Minibinder variants against a Rieske domain-containing protein

Target, a Rieske domain-containing protein from Chloroflexota: MGKRVMIGNAADVPATGLKTFNAEGTPIVVARVGERYCAVVNKCPHLGLPIAGGKVENGVITCPFHNSRFDMCTGKNLDWVQGVVGVKLPEWSRRIIALGKEPTPIQSFNVTEEDGKLFVEV

Starting binder, 64 residues: PPEFERALSPAERATMERHLREYGVSPAGFARAFRRKDRRAERRGDPEARRLFRLTAHPFLQLQ

Predicted starting complex, target first:
Amino acid sequence: MGKRVMIGNAADVPATGLKTFNAEGTPIVVARVGERYCAVVNKCPHLGLPIAGGKVENGVITCPFHNSRFDMCTGKNLDWVQGVVGVKLPEWSRRIIALGKEPTPIQSFNVTEEDGKLFVEV
Amino acid sequence: PPEFERALSPAERATMERHLREYGVSPAGFARAFRRKDRRAERRGDPEARRLFRLTAHPFLQLQ
């Protein structure tokens, strides 16, 4: 039984892109995906840098620092450390920038909407 | 770590420069994009995360 926390207004989430909210001190990133909302923590699991500057396409967020890709609705890692600042790089350089970190999912949150307000279970 | 600070071999450099060109990014453009993200990392207030990010970019910044 998780705690349900109101994070803000659904209207603040753009039709494309993302919006950052705070769930009792935890910054989270929310995007609209189809008919629902999906959310992940604003912390890339590679080095802990904020992921909110990343692009979101079809429910997939790309980390702006090393181009890891995550399914925002499940947290599943789809691509791990592909490059630097939006540029995919050769395999040998990708292994260097991984810094020994293995592919890791990002923490995701169940999001519900009631009466125009968004809630997450923490 | 020394491996993150090592100079690129001539072959590695050539490969990297070609790859950046194929993505439409000059070494200077890469450096500008890095500086923008570095400022974002600094604003987060986690100096270790920022330090590691800068280390990951170091080999590529050698391209100028």

The site is largely hydrophobic and mostly loop. It takes in target L47 to G53, P64 to H66 and V84 to P90, then helical W92, S93, I96 and I97, and nearby L99. All structures and binding effects here come from computation, not measurement. The starting binder cannot be placed on the target with confidence.

Trial 1 makes F53I in binder helix 3, where the phenylalanine has no assignable contacts. The predicted binding outcome, compared with the start, is a loss. The variant cannot be placed reliably either, so contacts offer no explanation.

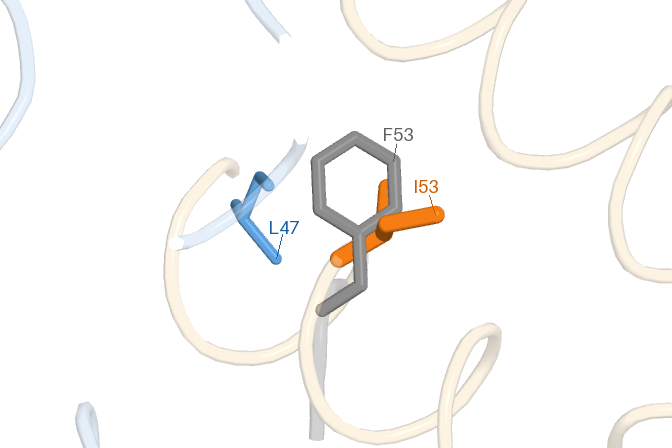
F53I near target L47, with the old binder laid onto the new pose, the old side chain gray, the new one orange and target residues blue. Each close-up shows one of several predicted models, with close polar atoms joined by dashes; the text follows the consensus of the predictions, so the two can differ.

Trial 2 pairs F30Y in helix 2 with T56M in helix 3, again without known contacts. The variant is expected to fall short of the start in binding. Its placement stays uncertain, and the two effects cannot be separated.

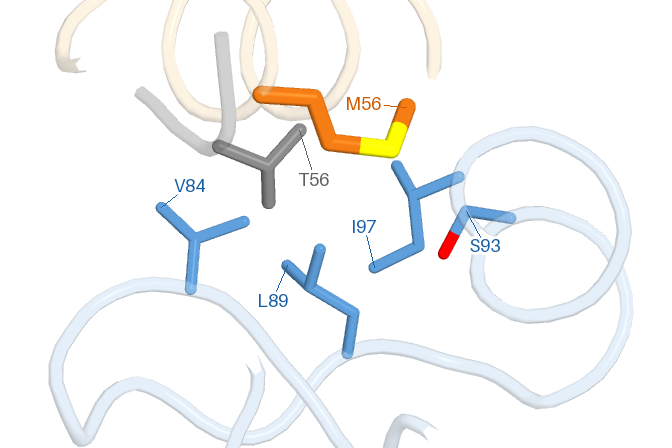
T56M near target V84, L89, S93 and I97, with the old binder laid onto the new pose.

Trial 3 makes T15E in helix 1, where the threonine's partners are unknown. The modeled complex suggests that this tightens binding greatly. The binder now has a defined pose, with E15 packing against target W92 and hydrogen bonding to it. Glutamate reaches farther than threonine and can accept a bond from the indole NH, which may anchor the helix. T15E is carried forward.

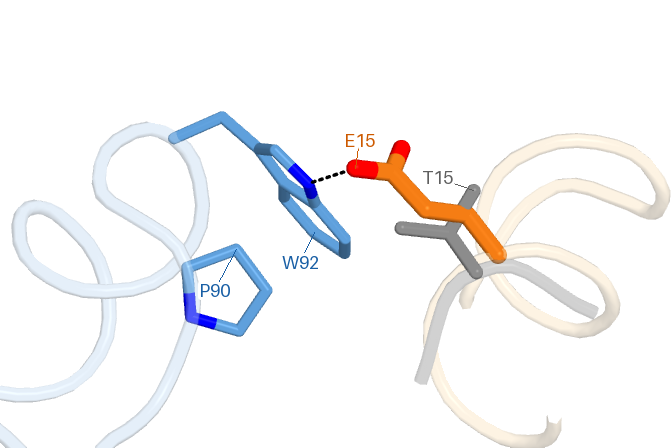
T15E with target P90 and W92.

Trial 4 makes R44I in helix 2, where the arginine rests against target P50. The predicted effect on affinity, relative to the best design so far, is detrimental. Isoleucine keeps that contact, so the cost may lie in its beta-branched shape, which suits a helix less well.

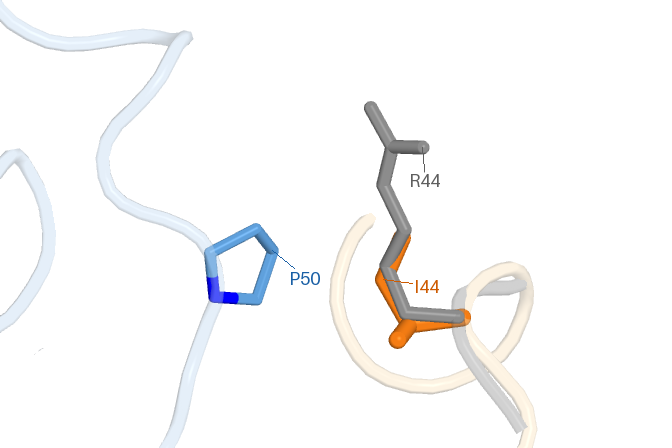
R44I with target P50.

Trial 5 makes E15V, replacing the hydrogen-bond partner of target W92. The computed outcome is a loss in binding. Valine makes no lasting contact, and binder L8 and E12 also leave W92, although other residues gain packing at target V87 and K88. A short, nonpolar side chain probably cannot hold this end of the helix against the tryptophan.

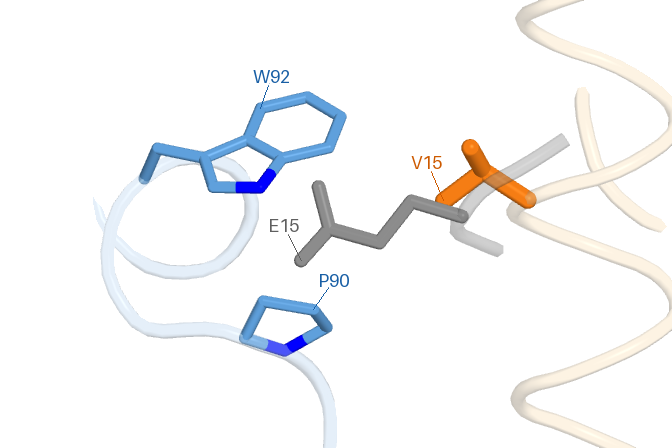
E15V with target P90 and W92.

Trial 6 makes R50E in helix 3, where the arginine only grazes target L49. The variant is expected to bind less well than the best design so far. E50 has no steady partner, and the salt bridge from binder E3 to target R95 disappears. That bridge also goes in trial 5, so it says little about this particular charge reversal.

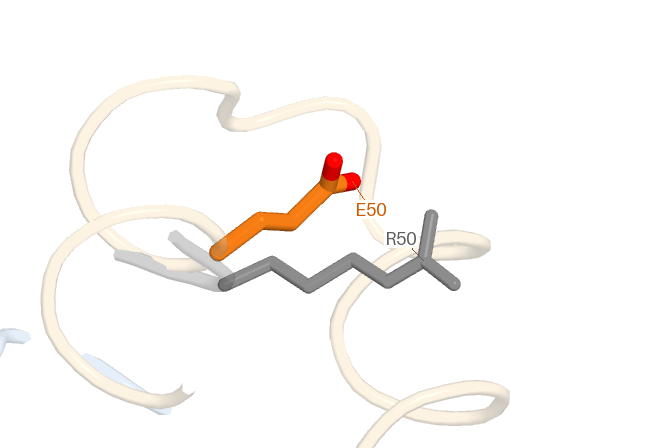
R50E, with no target residue close enough to draw.

Trial 7 makes H19E in helix 1. The histidine hydrogen bonds to the backbone of target K88 and lies against L89 and P90. The model suggests that the change loosens binding. Glutamate retains only P90, and binder E15 shifts its packing from target W92 to P90. Unlike histidine, a carboxylate cannot donate a hydrogen bond, which may explain the loss.

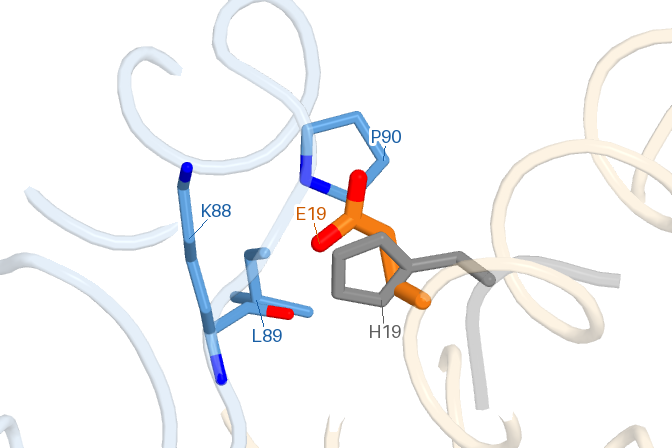
H19E with target K88, L89 and P90.

Trial 8 combines R40H in helix 2 with F53L. R40 brushes target G53, while F53 sits among target L49, F65, H66 and V85. The predicted effect on affinity is strongly detrimental. H40 has no stable contact, L53 keeps only target F65, and binder F4 loses target I96 and L99. Leucine plausibly underfills the space the ring occupied, though R40H may contribute.

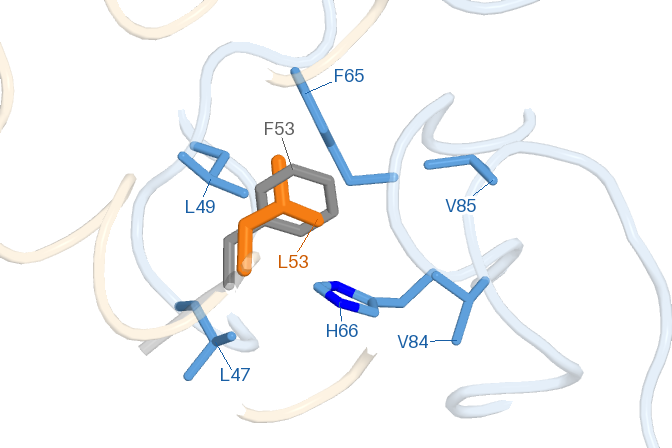
F53L among target L47, L49, F65, H66, V84 and V85.

Trial 9 makes L8R in a binder loop, where the leucine leans on target W92. Against the best design so far, the predicted outcome is a loss. Arginine only skims target I96, and binder Y23 loses its packing with target K88. Giving up hydrophobic cover on the tryptophan is a likely cost.

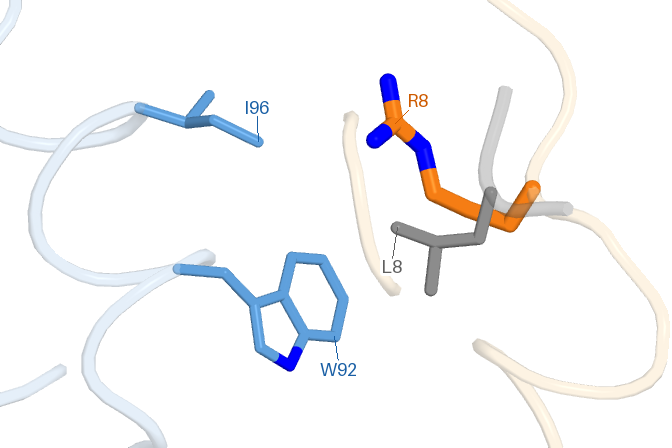
L8R with target W92 and I96.

Trial 10 joins K37W in helix 2 with L52V in helix 3. K37 lies along target P64, F65 and V85, and L52 meets target L47 and L99. The variant is expected to fall far short in binding, and its pose becomes unreliable. Tryptophan may crowd a space suited to a slender chain, or valine may be too short to reach, but neither is tested alone.

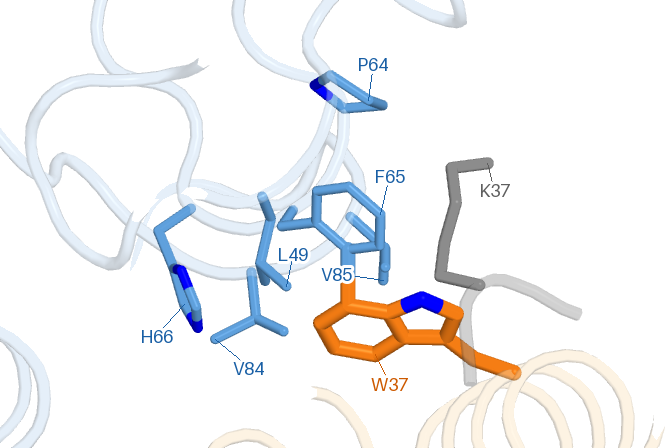
K37W among target L49, P64, F65, H66, V84 and V85.

Trial 11 makes F60D in helix 3, where the ring contacts target L89, S93 and I97. Modeling suggests that binding loosens greatly, and no dependable pose remains. Burying a charge in this mostly nonpolar patch is probably costly.

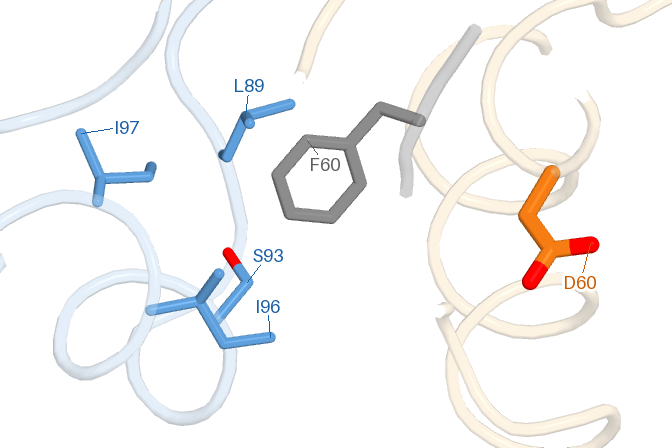
F60D laid onto the earlier design's pose, with target L89, S93, I96 and I97.

Trial 12 combines R40P and F60V, replacing the light touch on target G53 and the ring against target L89, S93 and I97. The computed effect on affinity is severely detrimental, and the binder again lacks a trustworthy placement. Proline may disrupt helix 2, and valine may be too small to replace the ring. Either could be responsible.

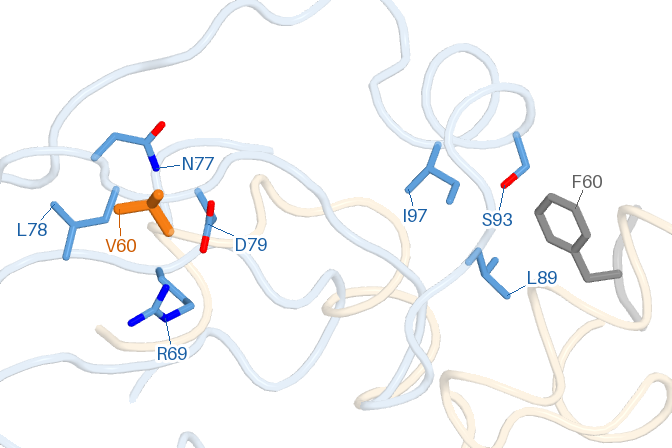
F60V laid onto the earlier design's pose, with target residues including L89, S93 and I97.

Trial 13 makes T56Q. The threonine hydrogen bonds to target H66 and nestles against H66, I97 and L99. The predicted outcome is a large loss in binding, with no reliable pose. Glutamine can also hydrogen bond, so its extra length is the likelier problem.

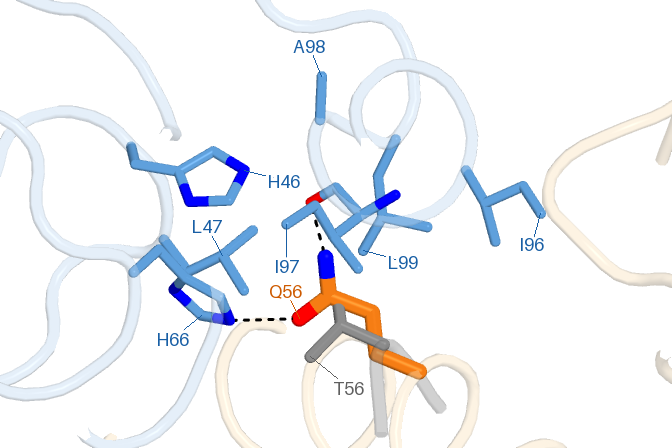
T56Q among target residues including L47, H66, I97 and L99.

Trial 14 makes L20E in helix 1, where the leucine has only glancing contact with target V87 and L89. The variant is expected to bind far more weakly than the best design so far, and it cannot be placed confidently. Such light contacts hardly explain this. A charge here may disturb the binder's own packing or sit badly beside the hydrophobic loop.

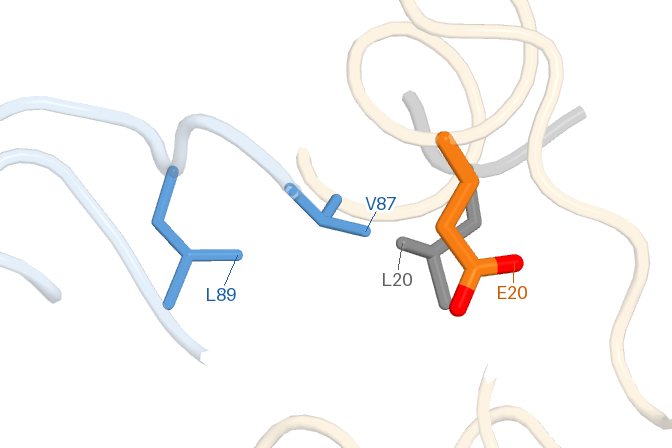
L20E with target V87 and L89.

Trial 15 makes R44A, replacing the arginine against target P50. The modeled complex suggests tighter binding. Alanine still meets P50, although binder Y23 loses its hydrogen bond to the backbone of target G86. A small, helix-favoring residue seems to be enough for this contact. R44A is carried forward alongside T15E.

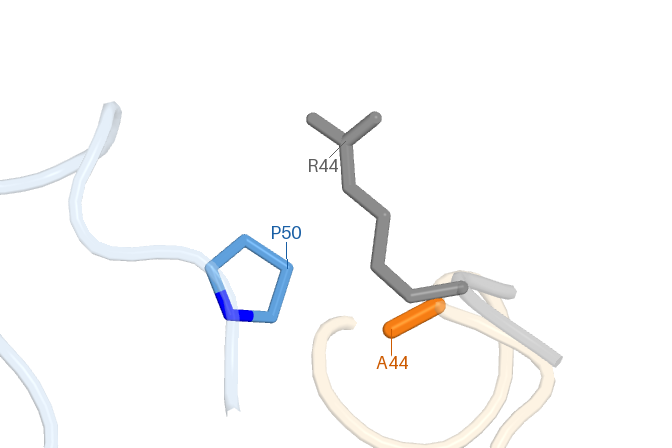
R44A with target P50.

Trial 16 makes F4H in the binder's opening loop, where the phenylalanine touches target L99. Little or no effect on affinity is expected. Histidine contacts both target I96 and L99, suggesting that either ring serves here. The best design so far keeps F4.

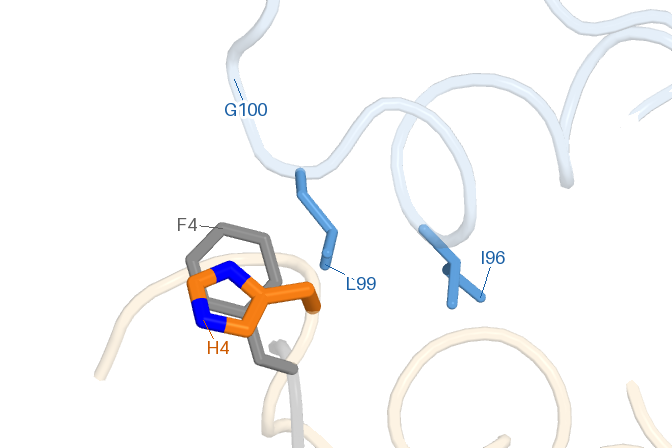
F4H with target I96, L99 and G100.

Trial 17 pairs F30L and F34I in helix 2. F30 covers target V84, V85 and V87, while F34 scarcely reaches V85. The predicted binding outcome is a gain. L30 keeps only target V87, I34 settles against V85, and binder F60 trades target S93 for I97. Smaller aliphatic side chains may fit this valine-rich loop better, though neither change can be credited alone. Both are carried forward.

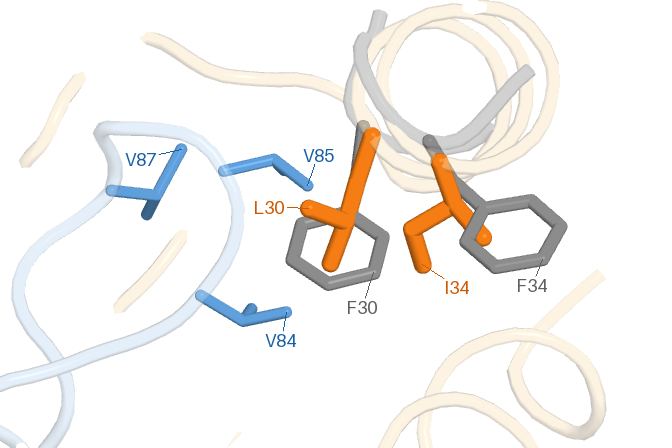
F30L and F34I with target V84, V85 and V87.

Trial 18 makes H19I, replacing the histidine that bonds to the target K88 backbone and contacts L89 and P90. The variant is expected to fall short of the best design so far in binding. Isoleucine keeps only P90, and binder V25 and L30 lose target V87. As with glutamate, the missing backbone hydrogen bond is a likely cause.

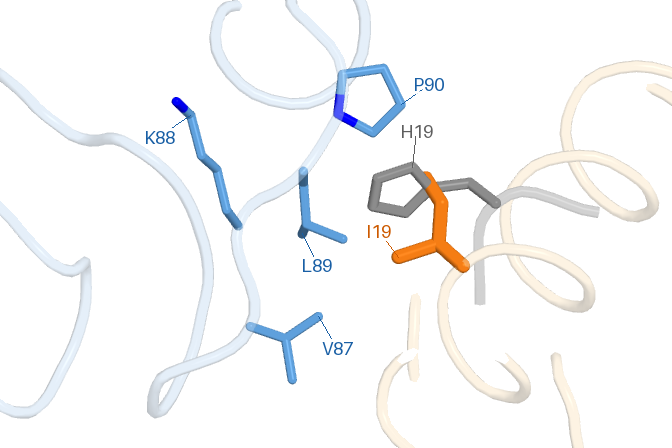
H19I with target V87, K88, L89 and P90.

The best design overall comes from trial 17 and carries T15E, F30L, F34I and R44A. It has a confidently modeled interface and is predicted to bind far better than the start.

Final binder: PPEFERALSPAERAEMERHLREYGVSPAGLARAIRRKDRRAERAGDPEARRLFRLTAHPFLQLQ

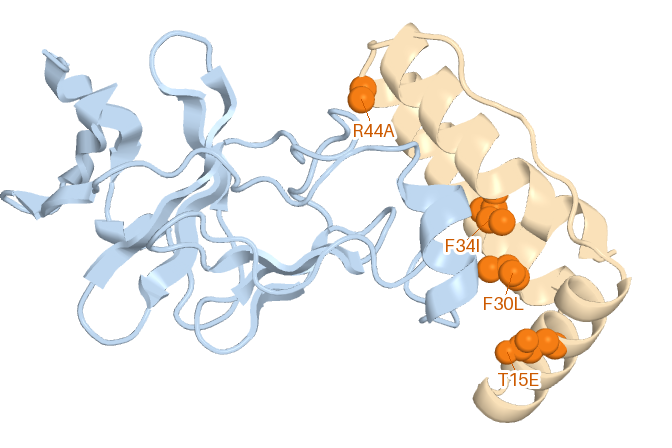
The whole final complex, with the target pale blue, the binder pale orange and side chains that differ from the start as orange spheres.

The predictions favor a mostly hydrophobic binder face with a few well-placed hydrogen bonds. On binder helix 1, these come from glutamate at 15 to target W92, the largest predicted gain, and histidine at 19 to the target K88 backbone. On helix 2, they favor the aliphatic pair L30 and I34 against target V87 and V85, and a small alanine at 44 against target P50. On helix 3, they favor a compact threonine at 56 for target H66, with phenylalanines at 53 for target L49, F65, H66 and V85, and at 60 for target L89 and I97. Binder K37 and L52 also appear worth keeping, though they are only changed together.

The predictions disfavor charge in place of binder L8, L20 or F60, charge reversal at 50, and loss of the hydrogen bonds at 15 and 19. They also argue against isoleucine at 44, longer side chains at 56, and smaller aliphatic replacements for the rings at 53 and 60, although some of that evidence comes from paired changes.